The starting design was a helical minibinder of 64 residues, modelled against a DUF4143 domain-containing protein from Acinetobacter. All structures and binding effects described here were inferred by computation, and none was measured.

Starting design: NLSISELKKVTIQIAREIEDPDESEAKAAKVVKENGVTESELEEVMNVFFDELERALAARAAAQ

Target: MKTIEELGILFSSHKYRFYNEKDLQLAIEQMFIANEIPYEREVRLSNKDIIDFTVELDVGKVGVELKIDGARNALLRQINRYLSHDSIKALYVVGTPYWVNNIPIQLNNKFIYRHRILVGVF

Computed backbone of the complex, before any changes:
């Protein structure tokens, strides 16, 4: 099982090419496959809550949500809903928006990890 | 074009003036982007904006 820290290194050491969020999802999925990270796609947590991925790490099931646009406050509402589900131990937000690294590090007594993908440099 | 310091002051004003947080963010980001900043500078200025926005929202909640 990989750790949260090892997953973060993998996110940062891989260059993602994409034109939309679906392309980014496919690129991230390929990274999970290449590194033998057990994952599920498009996981329904409730009638309203579908998270892009869950991965099995040493701490348990960690949600992964991808963003290429949108507003910070809208994501915070989404995060609050996702982290209310006991099946999710933590959340990893990966995205391009300028606010990705300004998401709180904790909500609902669960940790939030962030990785900003910088665009405009190849 | 405004300096990074001036942009921080402008976004603080926007956070205080616009009650709707989504509208406030959109306006602040637009103003900053129009000034030709790097991605790192945009993040830096918007962090200042978000700090002030949080203070404004907390003040409104406390006033209830």
């Amino acid at each position: 099982m990989k750790t949260i820290e090892e997953l973060g290194i993998l996110f940062s050491s891989h260059k993602y090419r994409f034109y939309n969020e679906k392309d980014l999802q496919l690129a991230i999925e390929q990274m999970f496959i290449a590194n033998e990270i057990p994952y599920e796609r498009e996981v329904r947590l409730s009638n309203k809550d579908i998270i892009d991925f869950t991965v099995e790490l040493d701490v348990g099931k960690v949600g992964v949500e991808l963003k290429i646009d949108g507003a910070r406050n809208a994501l915070l509402r989404q995060i609050n809903r996702y982290l209310s589900h006991d099946s999710i131990k933590a959340l990893y937000v990966v995205g391009t928006p300028y606010w990705v690294n300004n998401i709180p590090i904790q909500l609902n007594n669960k940790f939030i990890y962030r990785h900003r993908i910088l665009v405009g440099v190849f | 074009n405004l300096s990074i310091s001036e942009l921080k002051k402008v976004t603080i004003q926007i956070a205080r003036e616009i009650e709707d947080p989504d509208e406030s963010e959109a306006k602040a980001a637009k103003v900053v982007k129009e000034n030709g900043v790097t991605e790192s500078e945009l993040e830096e200025v918007m962090n200042v904006f978000f700090d002030e926005l949080e203070r404004a929202l907390a003040a409104r909640a406390a006033a209830q």

The binder sat with its second and third helices against the target. From helix 2, Asp22 formed a salt bridge with target Arg77, while Glu25 lay against target Ala71 and Tyr98 and hydrogen-bonded to both that tyrosine and the backbone of target Arg72. Binder Ala29, Leu42, Met46 and Phe50 gathered around the same tyrosine, with Phe50 also reaching target Arg72, Trp99 and Asn102. Along helix 3, Glu39 and Glu43 paired with target Arg116, and Asn47 hydrogen-bonded to target Asn102. This was the initial working design, and each candidate was made from, and compared with, the working design of its time.

The first candidate combined p.Glu25Asn with p.Ala29Met and was predicted to bind worse. It could not be placed on the target with confidence, so only the old contacts offered an explanation. Asparagine is shorter than glutamate and may have fallen short of the target's Arg72 backbone and Tyr98, while methionine may have crowded the spot where a small alanine had met that tyrosine. Either change could have been responsible, and neither was kept.

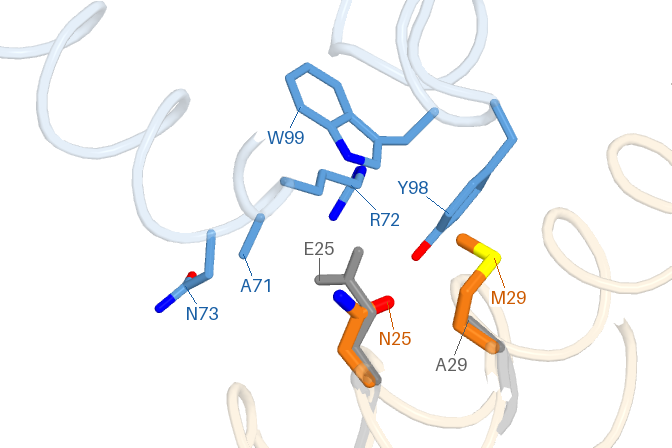
The changes p.Glu25Asn and p.Ala29Met are laid onto the earlier pose near target Ala71, Arg72 and Tyr98, with old side chains in gray, new ones in orange and target residues in blue. Dashes in these pictures mark polar contacts in a single prediction; the text counts only contacts that most of the models share.

With p.Met46Lys, in helix 3, the modelled interaction became much weaker. Methionine had rested its nonpolar side chain against target Tyr98. Lysine is similarly long but ends in a charge that is costly to remove from water, a plausible reason why no reliable complex emerged.

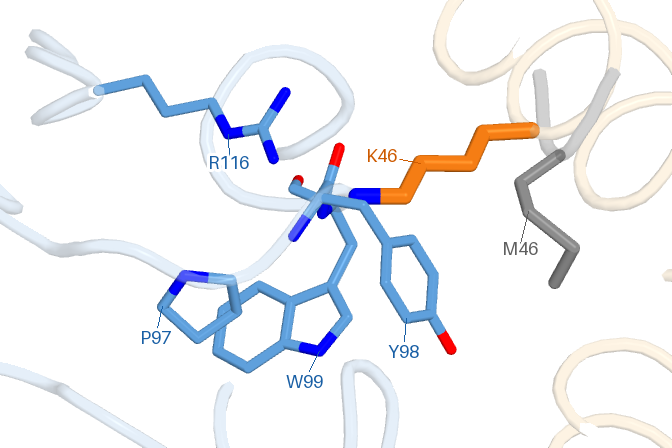
The change p.Met46Lys is overlaid on the earlier pose beside target Pro97, Tyr98, Trp99 and Arg116.

The charge reversal p.Glu43Arg was predicted to be strongly deleterious. Binder Glu43 had formed a salt bridge with target Arg116, and arginine would have set one positive charge opposite another. Repulsion was a likely cause, although the candidate's position on the target was too uncertain to show it.

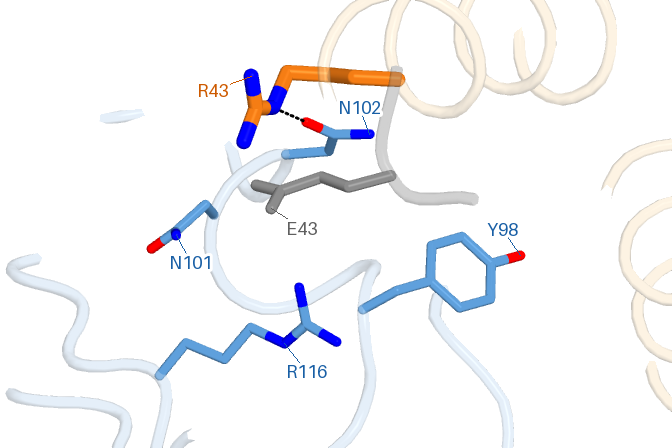
The change p.Glu43Arg is shown with target Tyr98, Asn101, Asn102 and Arg116.

A candidate carrying p.Asp22Phe, in helix 2, was predicted to bind far worse. The aspartate had offered a compact negative charge to target Arg77. Phenylalanine is bulky and cannot form a salt bridge, which may explain why the binder no longer had a well-defined placement.

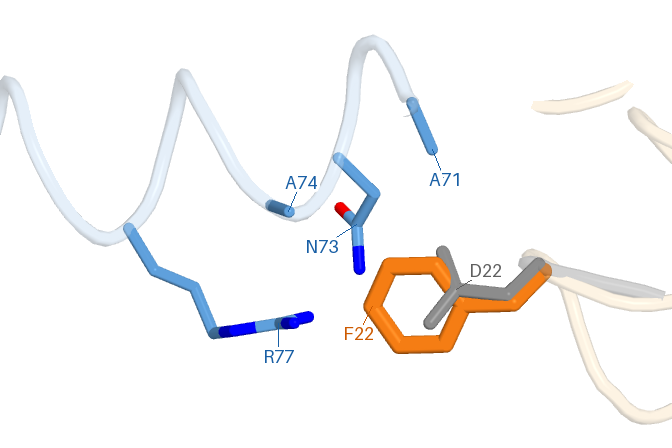
The change p.Asp22Phe is superimposed on the earlier pose near target Asn73, Ala74 and Arg77.

At the same position, p.Asp22His was predicted to be severely damaging. Again there was no trustworthy arrangement to inspect. Histidine can form hydrogen bonds, but it has no negative charge to offer target Arg77, so making the ring polar apparently did not compensate for losing the aspartate.

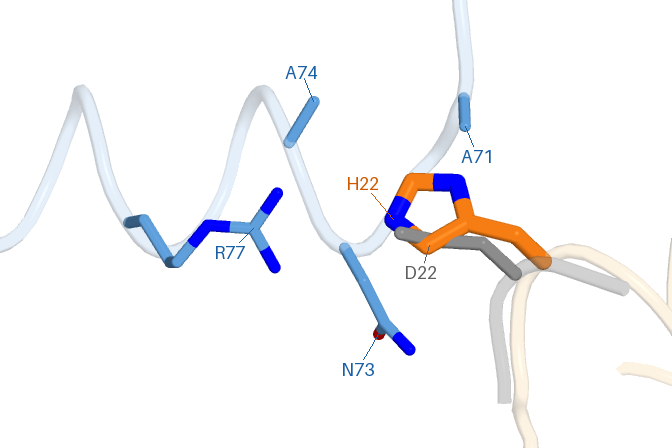
The change p.Asp22His appears beside target Ala71, Asn73, Ala74 and Arg77.

The change p.Leu42Phe, in helix 3, weakened the modelled interaction. Leucine had been part of the nonpolar surface around target Tyr98, and the new contacts could not be assigned reliably. Phenylalanine preserved the hydrophobic character, which suggested that the difficulty lay in the size or shape of its flat ring.

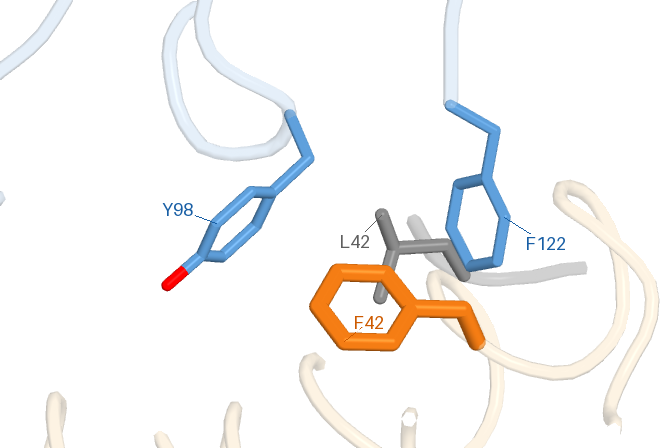
The change p.Leu42Phe is drawn with target Tyr98 and Phe122.

One helical turn along, p.Met46Ile was predicted to be strongly deleterious, and the starting sequence remained the working design. Methionine's contact with target Tyr98 gave way to a complex of uncertain geometry. Isoleucine is nonpolar, but it is shorter and branches close to the backbone. Taken with the lysine result, this implied that the position needed flexible reach as well as hydrophobicity.

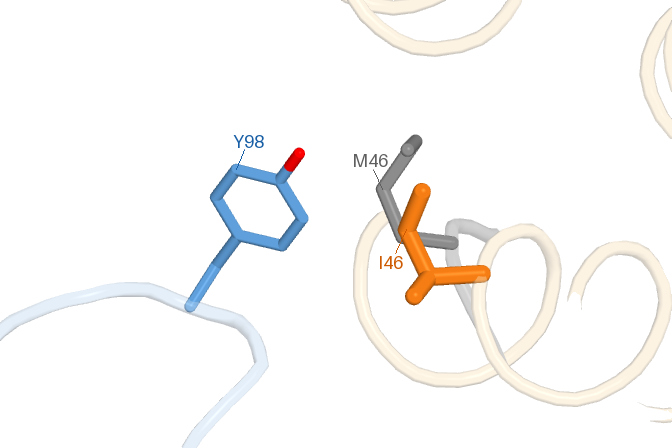
The change p.Met46Ile is shown next to target Tyr98.

The candidate with p.Leu57Met, farther along helix 3, was predicted to bind better and became the working design. Neither side chain made a persistent contact with the target, and the differences appeared elsewhere. The backbone of binder Pro21 gained a hydrogen bond to target Asn73, and binder Glu25 began to hydrogen-bond to that asparagine's backbone and side chain. Meanwhile, binder Glu25 lost its hold on target Tyr98, and binder Ala29 no longer fitted closely against the ring. Helix 2 seemed to have settled differently, but the contacts did not explain how the methionine would cause this.

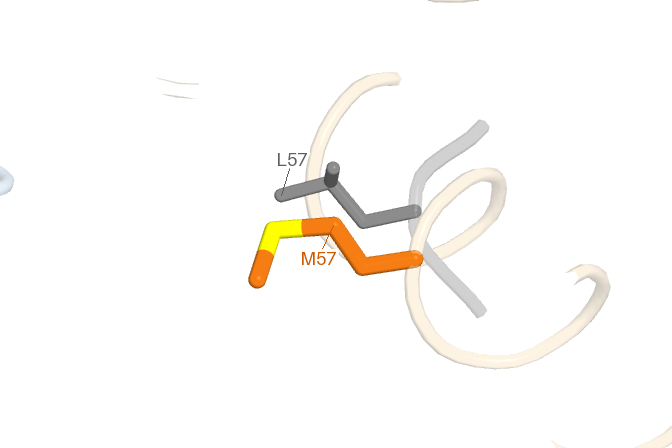
The change p.Leu57Met is shown with no target residue near enough to be drawn.

Together, p.Ala29Val and p.Glu39Asp were predicted to be advantageous, and both were carried forward. Valine in helix 2 only grazed target Tyr98, as alanine had, and aspartate in helix 3 kept the salt bridge to target Arg116. Binder Phe50 lost its contact with target Trp99. These contacts gave no clear reason for the gain. A shorter acid may give up less freedom when it forms an ion pair, but the effects of the two changes could not be separated.

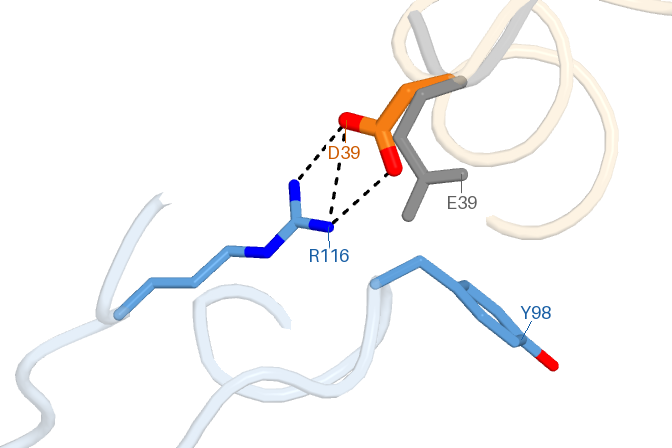
The change p.Glu39Asp is shown with target Tyr98 and Arg116.

When p.Lys27Leu, p.Val29Glu and p.Leu53Asn were introduced at once, the modelled interaction grew stronger. Where valine had merely brushed target Tyr98, binder Glu29 lay against it and formed a hydrogen bond. Glutamate can suit a tyrosine in both ways, since its methylene groups can meet the ring and its carboxylate can accept a bond from the hydroxyl. In helix 3, Asn53 turned leucine's marginal contact with target Asn73 into a hydrogen bond, and Phe50 regained target Trp99. Binder position 27 had no lasting contact with the target before or after. The new polar contacts were a reasonable explanation, although no single change could be credited, and all three entered the working design.

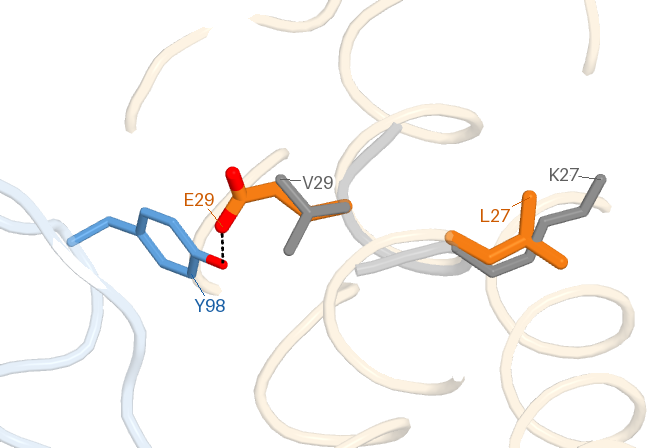
The changes p.Val29Glu and p.Lys27Leu are drawn with target Tyr98.

The next candidate, p.Glu43Leu, was predicted to bind much worse. Leucine settled against target Tyr98 and Asn102, but this position's salt bridge to target Arg116 was gone, and binder Glu25 no longer nestled against target Asn73. Since both a positive and a neutral replacement had fared badly, the negative charge itself appeared to matter, and extra nonpolar contact did not make up for it.

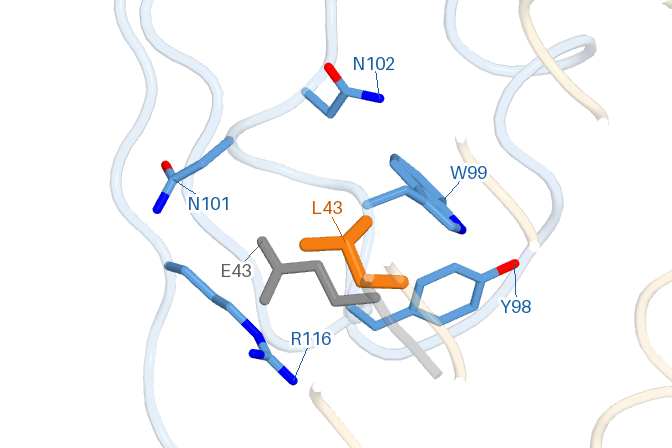
The change p.Glu43Leu appears among target Tyr98, Trp99, Asn102 and Arg116.

With p.Asp22Tyr, the modelled interaction became far weaker. The aspartate that had paired with target Arg77 was lost, and no dependable binding geometry was found. Tyrosine thus behaved like phenylalanine and histidine, consistent with a site poorly suited to a ring in place of a small acid.

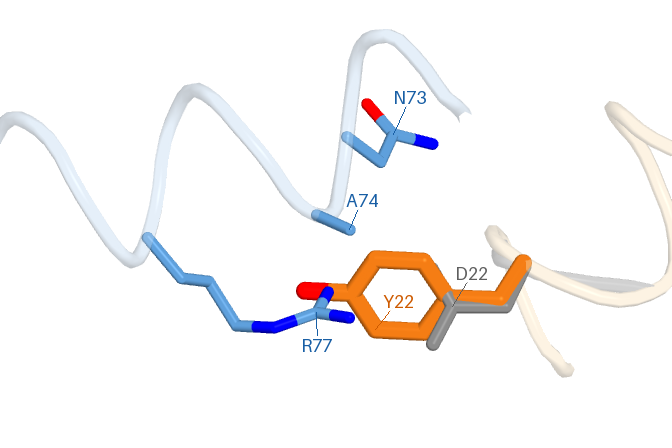
The change p.Asp22Tyr is laid onto the earlier pose beside target Asn73, Ala74 and Arg77.

The change p.Asp22Glu, which added one methylene group, was predicted to be deleterious, though less so than the rings. Glutamate kept the salt bridge to target Arg77 and also leaned on target Asn73 and Ala74. Elsewhere, binder Glu43 came against target Tyr98, but binder Glu25 lost its close fit with target Asn73 and binder Asp39 lost its salt bridge to target Arg116. The longer side chain may have nudged the whole binder out of register, so charge alone seemed insufficient. Aspartate was retained.

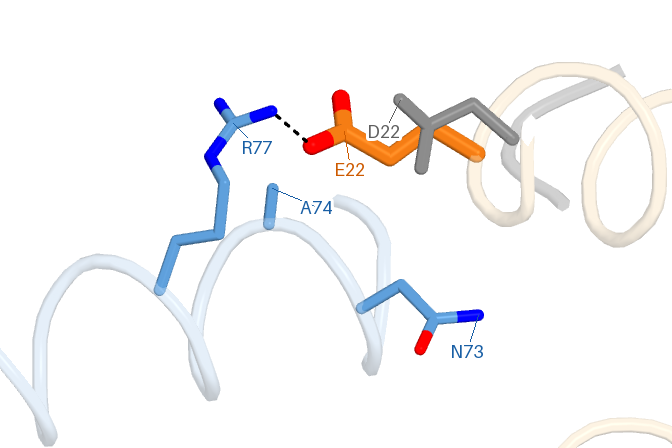
The change p.Asp22Glu is shown with target Asn73, Ala74 and Arg77.

In helix 3, p.Glu54Asp was predicted to be beneficial and was taken into the working design. Both acids formed a salt bridge with target Arg72, and with aspartate in place, binder Phe50 gained a contact with target Asn102. The shorter link may have let this stretch of helix sit more snugly, bringing the phenylalanine one turn away into better contact.

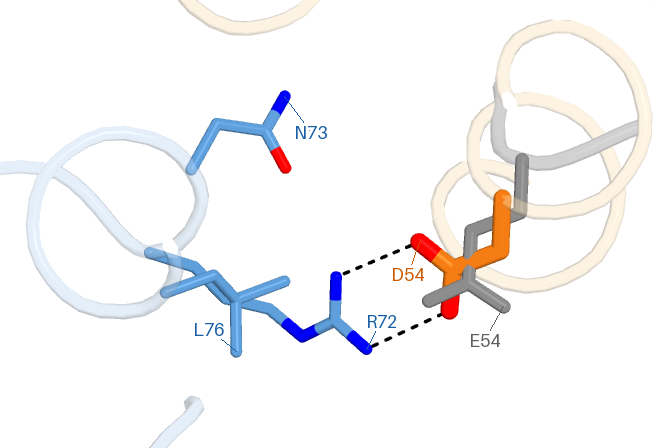
The change p.Glu54Asp is drawn beside target Arg72, Asn73 and Leu76.

The reversion p.Met57Leu was predicted to be roughly neutral. Methionine had only skimmed target Asn73, and leucine made no consistent contact. The earlier advantage of methionine therefore seemed to depend on its background, perhaps because the changes added since then now held the binder in place. The working design kept Met57.

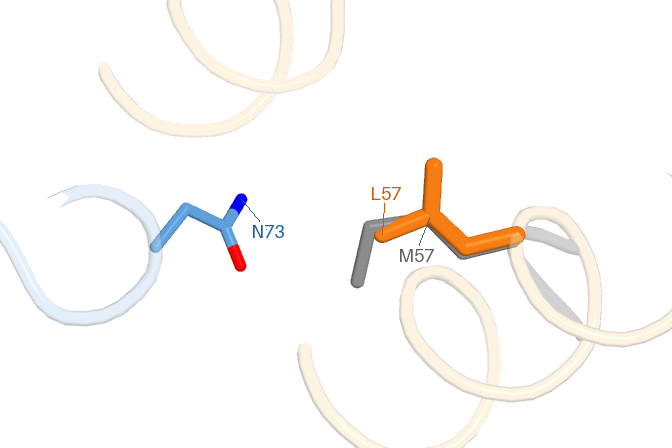
The change p.Met57Leu is shown near target Asn73.

A candidate pairing p.Glu25Tyr with p.Asp39Trp was predicted to bind far worse. Like the glutamate, binder Tyr25 lay along target Ala71, Arg72 and Asn73 and bonded to the Arg72 backbone, but it exchanged the hydrogen bonds to Asn73 for bonding to target Trp99. Binder Trp39 rested on target Tyr98 and gave up the salt bridge to target Arg116, while binder Phe50 also gained contact with Tyr98. The added aromatic contacts apparently did not repay the lost polar ones, although the cost could not be divided between the changes.

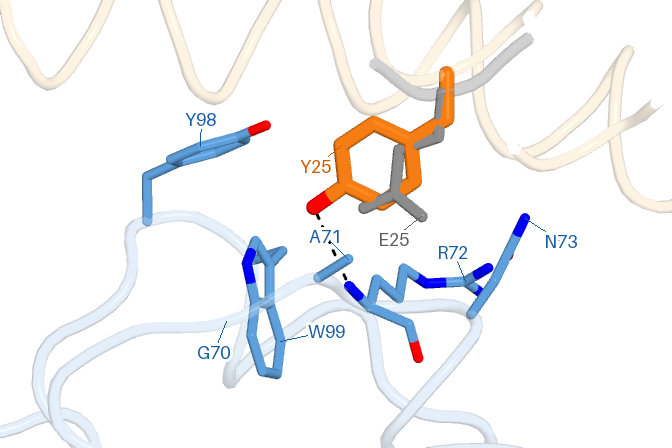
The change p.Glu25Tyr is shown with target Ala71, Arg72, Asn73, Tyr98 and Trp99.

The change p.Leu42Tyr was predicted to be damaging. The new ring still met target Tyr98, but its neighbours rearranged. Binder Glu29 no longer lay closely against Tyr98, binder Asp39 parted from target Arg116, and binder Phe50 traded target Asn102 for Tyr98 as binder Asn47 closed against Asn102. As with phenylalanine earlier, an aromatic side chain seemed too bulky for the space that leucine filled.

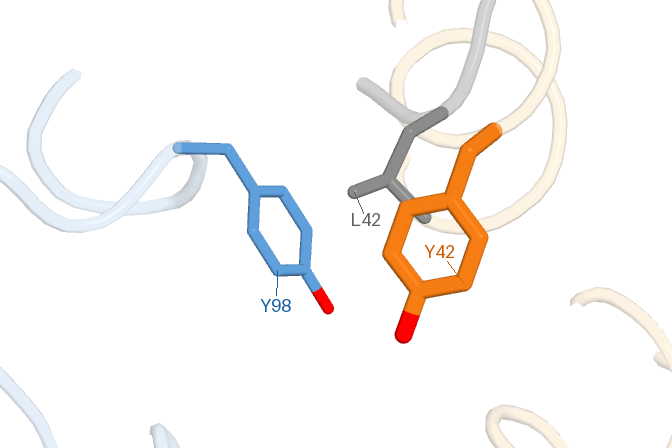
The change p.Leu42Tyr appears next to target Tyr98.

Combining p.Pro21His, p.Asp39Trp and p.Phe50Thr made the modelled interaction much weaker. The candidate had no convincing placement, leaving the old contacts as the only guide. Binder Pro21 had bonded through its backbone to target Asn73, Asp39 had paired with target Arg116, and Phe50 had spanned target Arg72, Trp99 and Asn102. Loss of proline's rigidity, of the charge or of the broad ring could each have contributed, and none of the changes was kept.

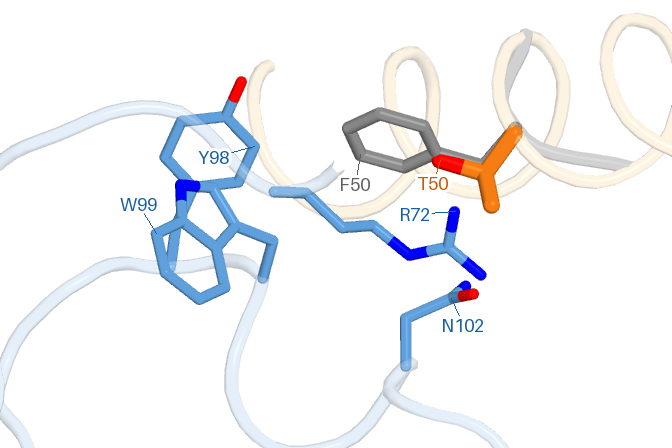
The change p.Phe50Thr is overlaid on the earlier pose among target Arg72, Tyr98, Trp99 and Asn102.

The candidate with p.Asp22Gln was predicted to bind worse. Glutamine lay against target Asn73, Ala74 and Arg77 and replaced the salt bridge to Arg77 with a hydrogen bond. The wider effects matched those of glutamate: binder Glu43 met target Tyr98, binder Glu25 loosened against target Asn73, and binder Asp39 lost its pairing with target Arg116. Because a charged and a neutral side chain of equal length caused the same disturbance, the extra length was the likely common cause.

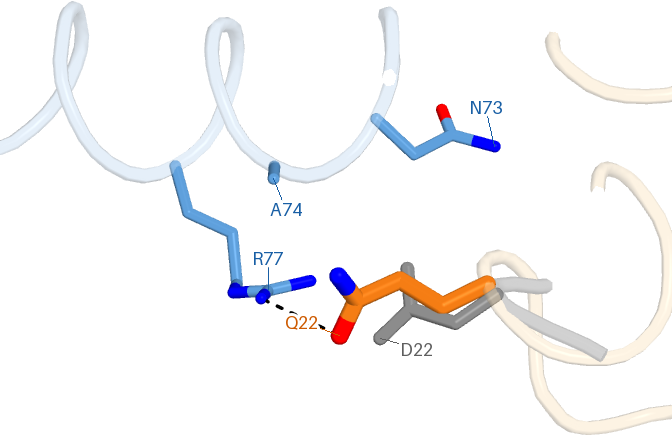
The change p.Asp22Gln is drawn with target Asn73, Ala74 and Arg77.

The best design overall was the working design established by p.Glu54Asp. It differed from the start by p.Lys27Leu, p.Ala29Glu, p.Glu39Asp, p.Leu53Asn, p.Glu54Asp and p.Leu57Met. It was predicted to bind far better than the starting design, and its interface was modelled with confidence.

Final design: NLSISELKKVTIQIAREIEDPDESEALAEKVVKENGVTDSELEEVMNVFFDENDRAMAARAAAQ

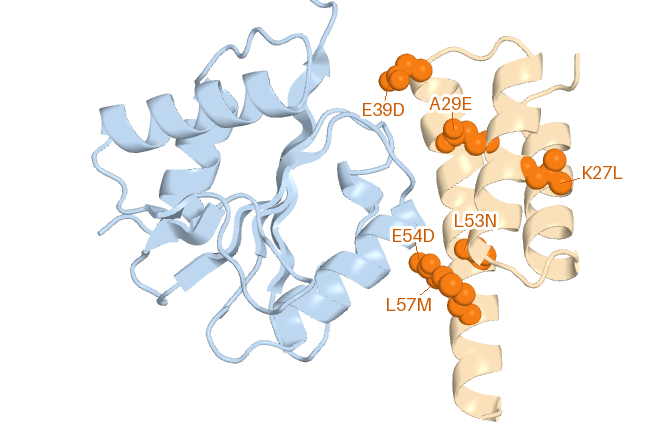
The whole final complex is shown with the target in pale blue, the binder in pale orange and the side chains that differ from the start as orange spheres.

Against this target, the predictions favored a nonpolar centre bordered by acids facing the target's arginines. Binder Leu42 and Met46 covered target Tyr98, and binder Phe50 lay across target Arg72, Trp99 and Asn102. Around them, binder Asp22 paired with target Arg77, Asp39 and Glu43 with target Arg116, and Asp54 with target Arg72. Length mattered as well as charge, with aspartate preferred over glutamate at binder positions 22 and 54. Hydrogen bonds completed the interface, linking binder Glu25, Asn53 and the Pro21 backbone to target Asn73, binder Glu29 to target Tyr98, and binder Asn47 to target Asn102, although none of these binder residues was tested alone.

The clearest predicted preferences on the binder were a short acid at position 22, an acid at 43, a medium-sized aliphatic side chain at 42 and a long, flexible, nonpolar one at 46. The predictions argued against rings or longer side chains at 22, aromatic bulk at 42, a positive charge or branching near the backbone at 46, and any trade of a salt bridge to a target arginine for additional hydrophobic contact.